Biochemist: The target is a PASTA domain-containing protein from Arthrobacter: MAAAAPTAAAIIPATAVIPANVVGMNAEALDDELSLLGFKKVIYNSDTGKTVLLLSNWTVTGIDNAGAEQAVDKAVVVHVTK

The starting binder is a nanobody, numbered sequentially along its chain: EVQLVESGGGLVQPGGSLRLSCTTSTSISSINYLGWYRQAPGKQRELVASILRLLPPQYADSMKGRFTISRDNARNTVFLEMNNLTTEDTAVYYCNARFLRGNKKVDEYWGQGTQVTVSS

This is the structural model for those sequences.
């Protein structure tokens, strides 16, 4: 059986909509929202190529495929700047 | 434990309207994600609409312009207003709630569903 969902929950969605209108958000706040949407993996690309370690230090500049329905096990790509 | 109870489903003619309700057993203002999903016979469950705290409501493409998700915090209720219904909207509609816990853990709860049938 799948990880034990509460007995009142029978259906787990396989897709979610990648949010639009995310530019300017704190990257950690967007990461929380993506987790709530069900996305399993998020890749953060910085505008300088520097490693993104502490999300709260970064600001979102874009997200690939905004508004598209996407499988939750496919990576979501978020672009960030300091 | 969170309980979700859907209501407002039924039989409606094409072009008609329905308003679905989902009442929660906990304060709705504490819920991080509220969504409506549907499943037609022989099809996969699909997103209809959702509300998050920090982002605008999200709608699946086929529902845009026809369906509206909203909530009433005082009544612990989330709504789905459905307009201009077609036979392709026939499905069981499910309410979904998600909570973000302190370690990025997401707890998820579902209602039992309410049937919507669009038929002439």

Structural biologist: Every structure and change in binding here is a computational prediction, not a measurement.

Biochemist: The first trial puts asparagine in place of Leu100 and phenylalanine in place of Tyr109, both in the binder's CDR3. Leu100 rests against the target's Asp32 and Leu36, while Tyr109 has no lasting contact. Is affinity intact?

Structural biologist: No, predicted affinity drops. Asparagine only grazes those residues, and phenylalanine makes no stable contact. Lost nonpolar packing is the likely cost, though the swaps aren't separated.

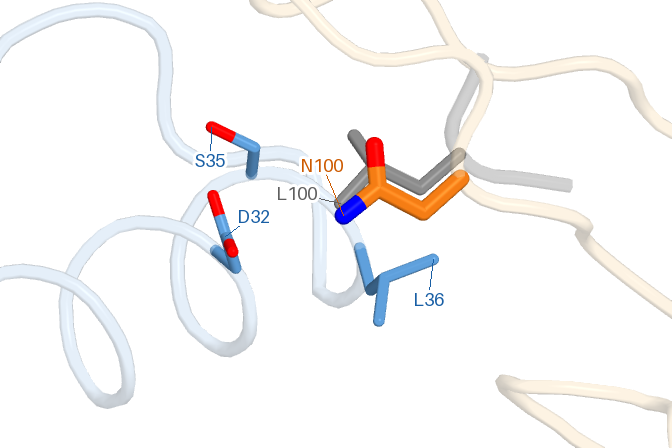
Asparagine in place of Leu100 near the target's Asp32 and Leu36, with the old side chain gray, the new one orange and target residues blue. Here and below, any dashes link polar atoms that lie close in one sampled model; a bond that most other predictions lack is treated as absent in the text.

Biochemist: Take tryptophan in place of CDR1's Asn32, which touches the target's Leu36, and tyrosine in place of CDR2's Leu52, which meets its Glu33 and Leu37. Would they disrupt binding?

Structural biologist: Yes, severely, in the model. Tryptophan adds the target's Asp32, but tyrosine loses Glu33, and the binder's Tyr33 loses Leu36. Two large rings may crowd this target helix.

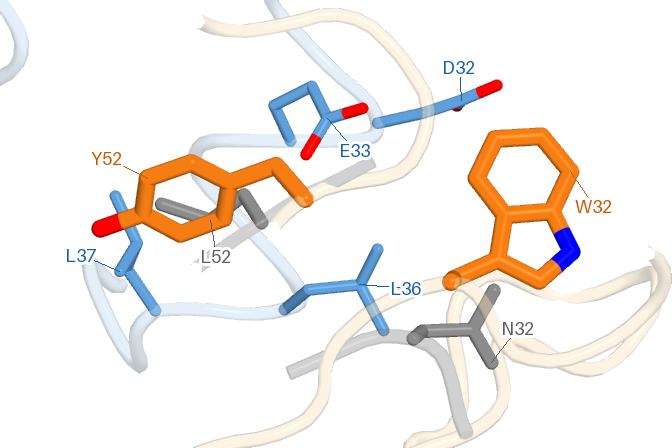
Tryptophan in place of Asn32 and tyrosine in place of Leu52, beside the target's Asp32, Glu33, Leu36 and Leu37.

Biochemist: Sort histidine in place of the binder's Leu100, over the target's Asp32 and Leu36: stronger, weaker or unchanged?

Structural biologist: Weaker, by prediction. Histidine keeps both contacts and hydrogen-bonds to Asp32, but the binder's Lys104 loses its salt bridge to that aspartate. The two may compete for it.

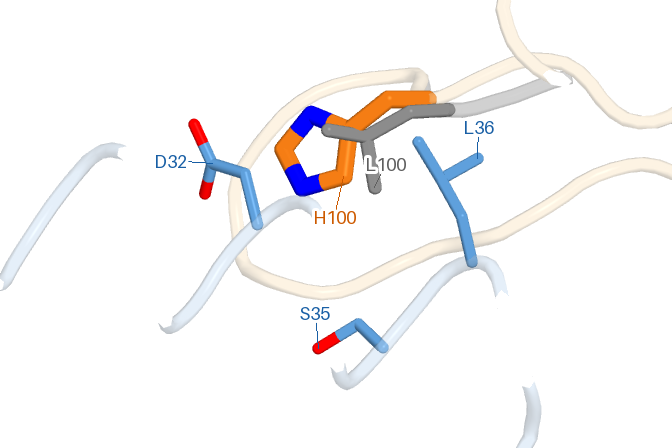
Histidine in place of Leu100, with the target's Asp32, Ser35 and Leu36.

Biochemist: Now phenylalanine in place of both Leu52 and Leu55 in CDR2. The first touches the target's Glu33 and Leu37, the second its Pro19, Met25 and Glu33. Keep or drop?

Structural biologist: Drop it; predicted binding suffers. The rings retain those contacts, Phe55 reaches the target's Val22, and new salt bridges form, although the binder's Leu54 leaves Met25. The contacts don't readily explain the decline.

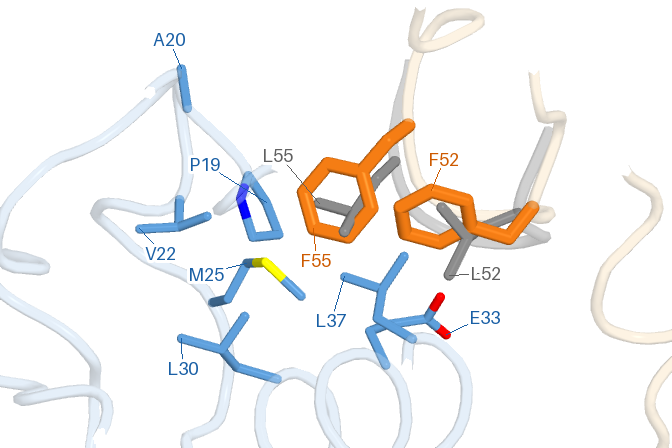
Phenylalanine in place of Leu52 and Leu55, near the target's Pro19, Val22, Met25, Glu33 and Leu37.

Biochemist: Does affinity survive phenylalanine in place of the binder's Leu52, with lysine in place of Leu54, which lies against the target's Met25 and Glu33?

Structural biologist: No, predicted affinity falls steeply, and no reliable binding arrangement emerges. A ring at 52 or a charge beside Met25 could be responsible.

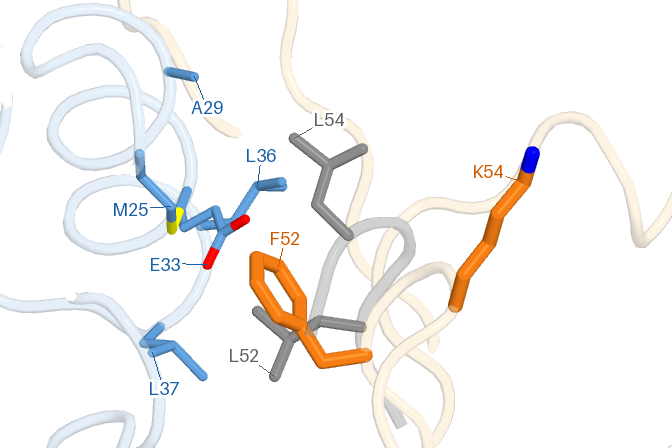
Phenylalanine in place of Leu52 and lysine in place of Leu54, near the target's Met25, Glu33 and Leu37.

Biochemist: CDR3's Arg98 leans on the target's Leu36 and hydrogen-bonds to the backbone of Leu36 and Leu37. Would phenylalanine in its place disrupt binding?

Structural biologist: Yes, predicted binding is badly disrupted, and the binder's placement becomes uncertain. Those leucines end a helix, where backbone carbonyls are typically free. Arginine probably caps them, which phenylalanine cannot do.

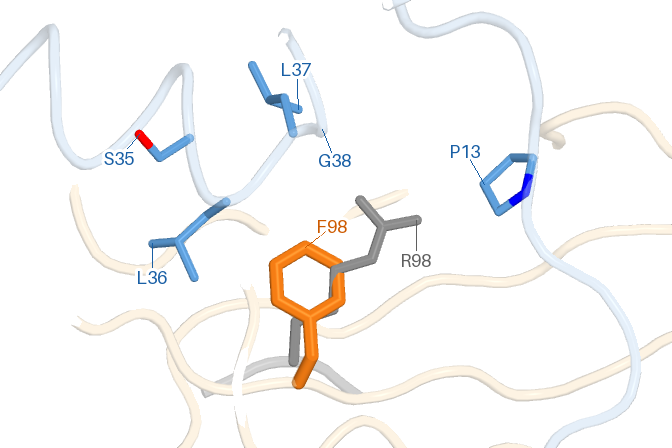
Phenylalanine in place of Arg98, overlaid on the earlier pose by the target's Leu36, Leu37 and Gly38.

Biochemist: Which bin for methionine in place of Arg98, the binder's link to that backbone?

Structural biologist: Much weaker in the prediction, with no dependable complex. Methionine is long and flexible too, but its side chain donates no hydrogen bonds, suggesting that arginine's charged tip matters.

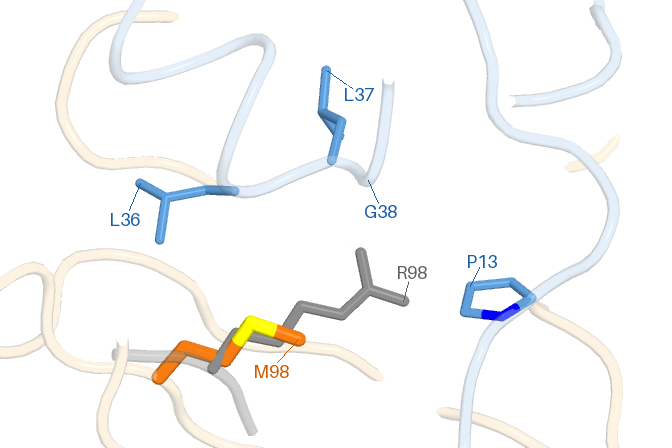
Methionine in place of Arg98, with the target's Pro13, Leu36, Leu37 and Gly38.

Biochemist: Next, leucine in place of CDR1's Ile28, which has no regular target contact, and isoleucine in place of CDR3's Val106, which touches the target's Ser35 and Leu36. Keep or drop?

Structural biologist: Keep it; predicted binding improves, and this becomes the working design. Leu28 stays out of contact, while Ile106 holds the same partners, perhaps more snugly with its extra carbon. In the framework, Gln44 gains the target's Ile12 and Tyr37 loses its Pro13. Neither swap can take sole credit.

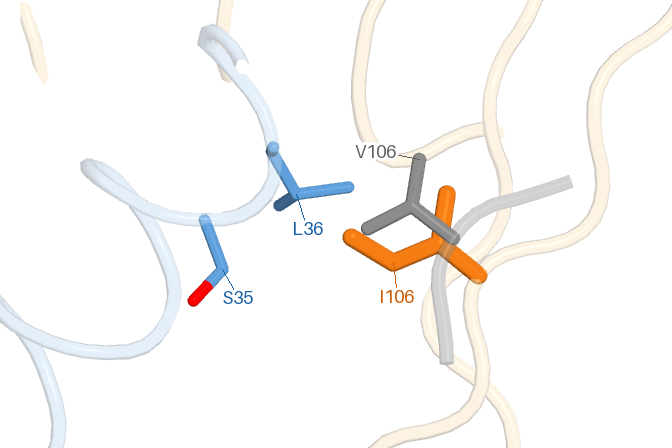
Isoleucine in place of Val106, beside the target's Ser35 and Leu36.

Biochemist: In this working design, Arg98 hydrogen-bonds to the backbone of the target's Leu36. Does proline in its place leave affinity intact?

Structural biologist: No, computed affinity drops sharply, and the docking is unresolved. Proline cannot supply that bond and may also distort the base of CDR3.

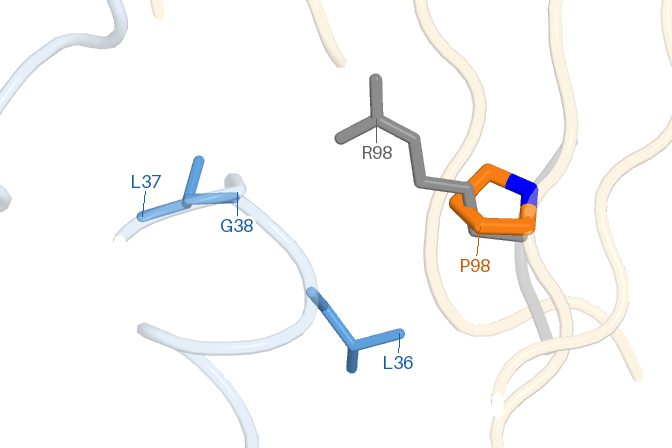
Proline in place of Arg98, overlaid on the earlier pose near the target's Leu36, Leu37 and Gly38.

Biochemist: Would threonine in place of CDR2's Pro56, which brushes the target's Asn21, disrupt binding alongside phenylalanine in place of Arg98?

Structural biologist: Yes, the predicted loss is large, with no trustworthy arrangement. Phenylalanine at 98 has that effect alone, so we learn little about threonine.

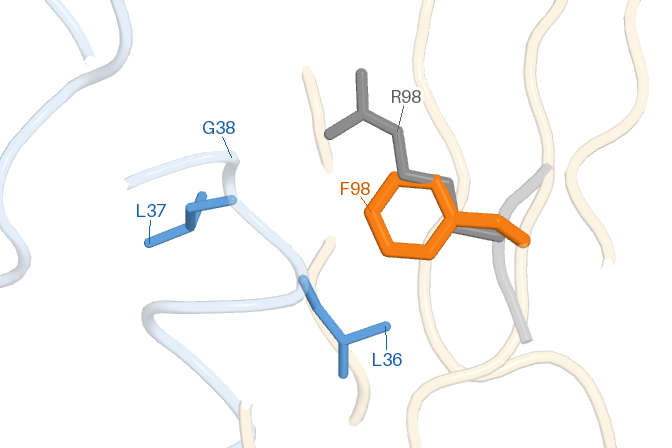
Phenylalanine in place of Arg98, superimposed on the earlier pose with the target's Leu36, Leu37 and Gly38.

Biochemist: Sort valine in place of CDR2's Gln58, which lies on the target's Val17, together with histidine in place of Leu100, over its Asp32 and Leu36.

Structural biologist: Far weaker, as modelled. Both keep their partners, but the binder shifts. Its Asp61 loses a backbone hydrogen bond with the target's Glu69, and its Lys104 again loses the Asp32 salt bridge. Histidine likely contributes, and valine may add to the cost.

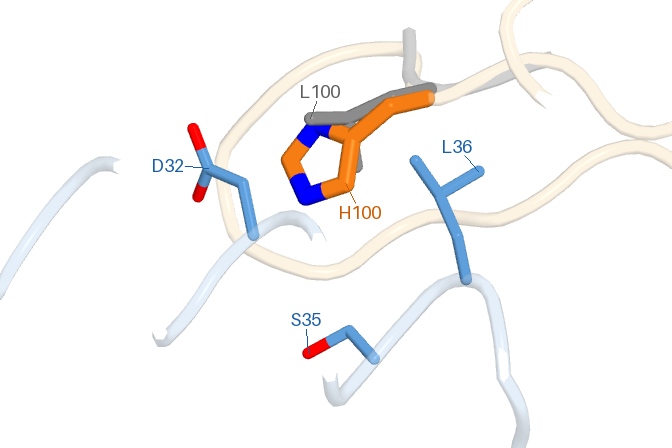
Histidine in place of Leu100 near the target's Asp32 and Leu36, with the old binder overlaid on the new pose.

Biochemist: Try proline in place of CDR1's Tyr33, which contacts the target's Leu36 and Leu37, and tyrosine in place of CDR2's Ser50, which skims Leu37. Keep or drop?

Structural biologist: Drop it; predicted binding suffers greatly, and the binder finds no convincing position. Proline removes an aromatic cover from the leucines, while tyrosine may be too big for serine's space.

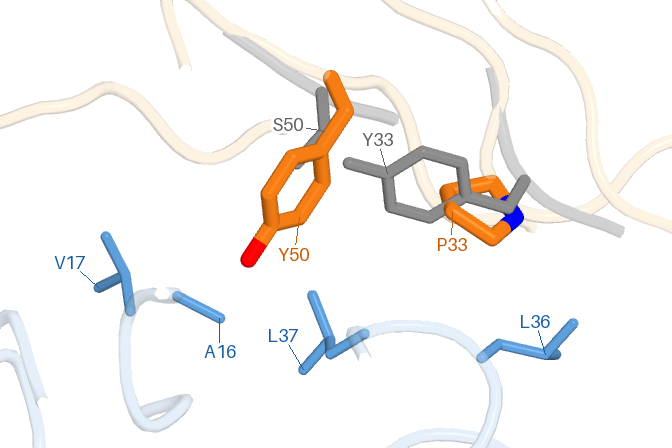
Proline in place of Tyr33 and tyrosine in place of Ser50, overlaid on the earlier pose by the target's Val17, Leu36 and Leu37.

Biochemist: Is affinity intact with phenylalanine in place of the binder's Leu100, against the target's Asp32 and Leu36?

Structural biologist: No, modelled affinity drops. Both contacts persist, and the binder's Arg98 even gains a bond to the target's Leu37 backbone, so the contacts don't explain it. Leucine's branched shape may simply fit better than a flat ring.

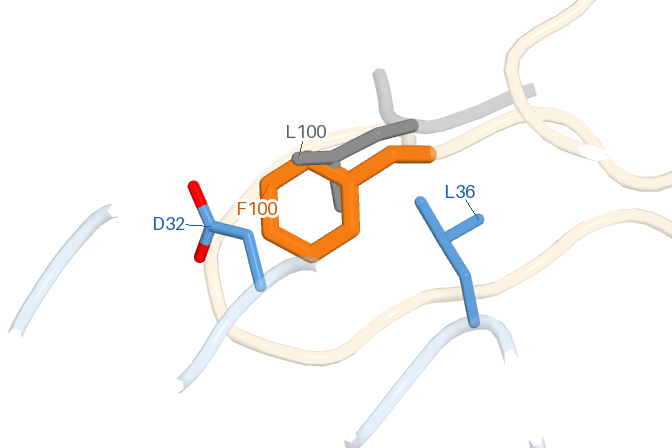
Phenylalanine in place of Leu100, with the target's Asp32 and Leu36.

Biochemist: Consider phenylalanine in place of the binder's Tyr33 and lysine in place of its Leu52. Both touch the target's Leu37, with Tyr33 also on Leu36 and Leu52 on Glu33. Is binding disrupted?

Structural biologist: Yes, heavily, by prediction, and no clear complex forms. Burying a charge against Leu37 could be costly, though tyrosine's missing hydroxyl may matter too.

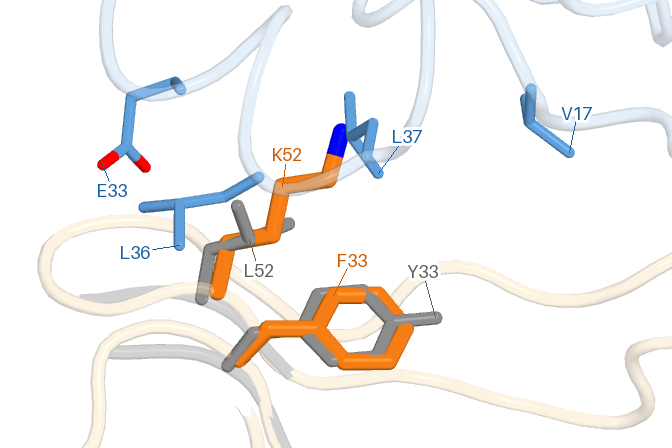
Phenylalanine in place of Tyr33 and lysine in place of Leu52, overlaid on the earlier pose near the target's Glu33, Leu36 and Leu37.

Biochemist: Which bin for tryptophan in place of the binder's Leu55, among the target's Pro19, Met25 and Glu33, plus histidine in place of Arg98, bonded to its Leu36 backbone?

Structural biologist: Much weaker, computationally, with the orientation left in doubt. Histidine may be too short to stand in for arginine, which would mask whatever tryptophan does.

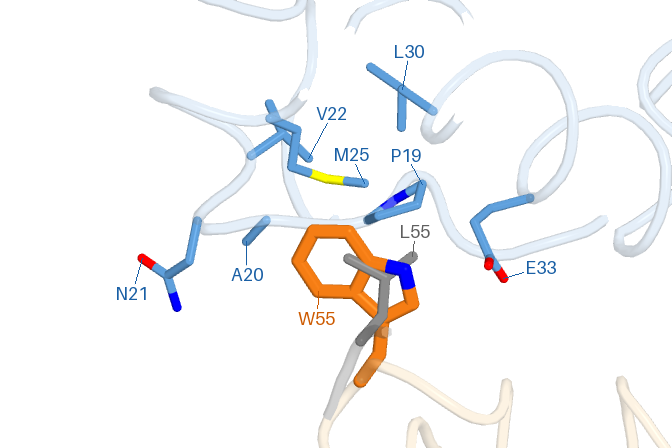
Tryptophan in place of Leu55, near the target's Pro19, Met25 and Glu33.

Biochemist: Now asparagine in place of that same Leu55, and arginine in place of CDR3's Gly102, which has no persistent target contact. Keep or drop?

Structural biologist: Keep it; predicted binding improves, and both swaps enter the working design. Asn55 trades its packing for a hydrogen bond to the target's Glu33. The binder shifts, its Leu54 leaves Met25 and Glu33, and its Arg98 bonds to the Leu37 backbone as well. An amide may suit the glutamate. Arg102 makes no stable contact, but could help through attraction to this acidic helix.

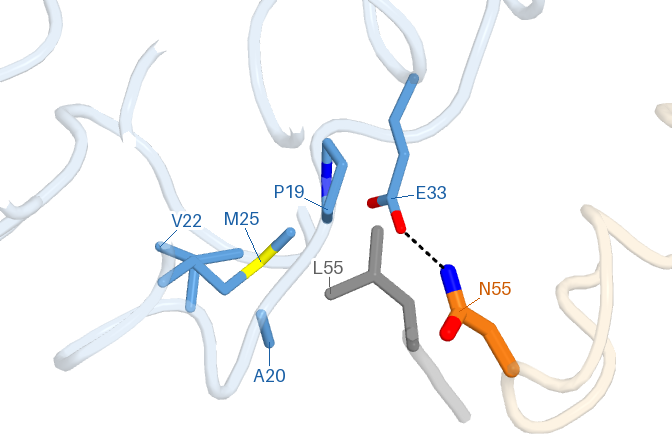
Asparagine in place of Leu55, beside the target's Pro19, Met25 and Glu33.

Biochemist: CDR2's Arg53 only brushes the target's Asp32 and Leu36. Does asparagine in its place leave affinity intact?

Structural biologist: Predicted affinity actually increases, so the working design takes this swap too. Asparagine lightly touches the target's Glu33 and Leu36, which hardly explains the gain. Perhaps a short side chain sits more easily at the rim.

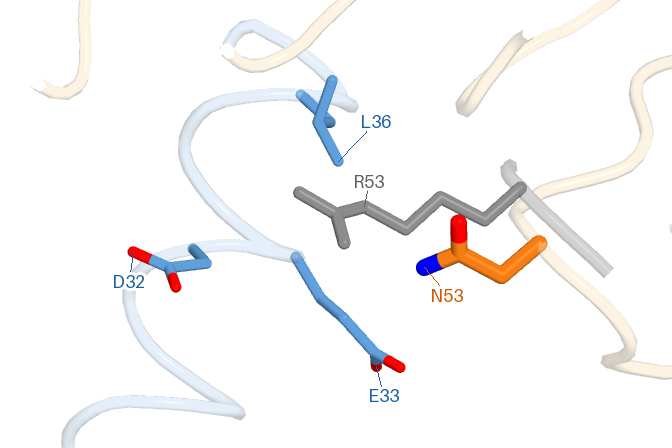
Asparagine in place of Arg53, near the target's Asp32, Glu33 and Leu36.

Biochemist: Take asparagine in place of the binder's Leu52, now against the target's Glu33, Leu36 and Leu37, and leucine in place of Asn55, which bonds to Glu33. Would that disrupt binding?

Structural biologist: Yes, predicted binding weakens. The binder shifts, and Asn52 bonds to the side chain and backbone of Glu33, keeping Leu37 but losing Leu36. Leu55 touches the target's Pro19 and Glu33. The pair seems better arranged with leucine facing the target's leucines and the amide at 55.

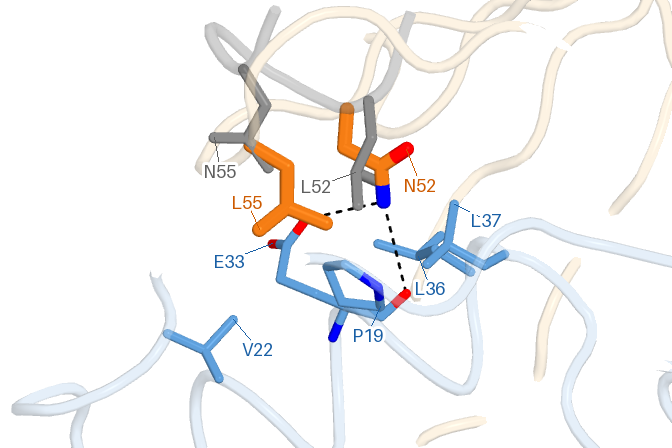
Asparagine in place of Leu52 and leucine in place of Asn55, with the target's Pro19, Glu33, Leu36 and Leu37.

Biochemist: Sort tyrosine in place of the binder's Leu100, on the target's Asp32 and Leu36, with histidine in place of Lys104, which forms salt bridges with the target's Glu28 and Asp32.

Structural biologist: Far weaker, by prediction. Tyrosine keeps both contacts and hydrogen-bonds to Asp32, but histidine scarcely reaches either acid. Shorter and mostly neutral, it probably cannot replace lysine, and other rings at 100 also fare worse than leucine.

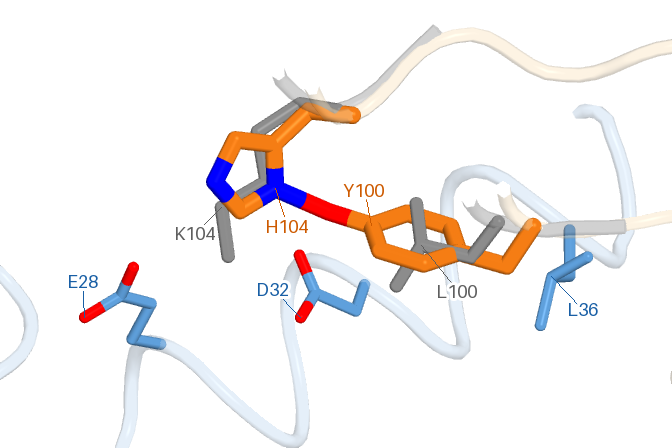
Tyrosine in place of Leu100 and histidine in place of Lys104, near the target's Glu28, Asp32 and Leu36.

Biochemist: Which design is best overall?

Structural biologist: The working design carrying Leu28, Asn53, Asn55, Arg102 and Ile106. It is predicted to bind far better than the start, with a confidently modelled interface: EVQLVESGGGLVQPGGSLRLSCTTSTSLSSINYLGWYRQAPGKQRELVASILNLNPPQYADSMKGRFTISRDNARNTVFLEMNNLTTEDTAVYYCNARFLRRNKKIDEYWGQGTQVTVSS

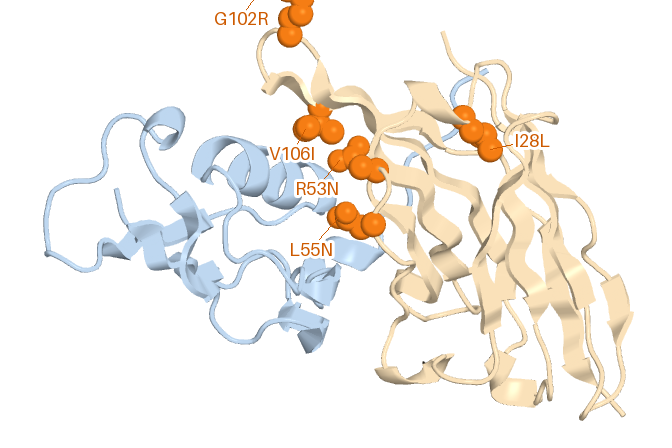
The final complex, with the target pale blue, the binder pale orange and side chains that differ from the start as orange spheres.

Biochemist: What does this target want from a binder?

Structural biologist: The predictions favor close packing around the target's Leu36 and Leu37, supplied by the binder's Asn32, Tyr33, Leu52, Leu100 and Ile106, with branched aliphatic side chains at the last three. They favor Arg98 bonding to the backbone at that helix end, Lys104 pairing with the target's Glu28 and Asp32, and small amides at 53 and 55, the latter bonding to Glu33. Further out, the binder's Gln44 meets the target's Ile11 and Ile12, and its Gln58 meets Val17. Of the retained swaps, only Asn53 is tested alone.

The predictions argue against replacing Arg98, and against rings or polar groups at 100 and, less certainly because those swaps come in pairs, at 52. An added hydrogen bond is no guarantee of better modelled binding, especially when it costs a salt bridge or nonpolar packing.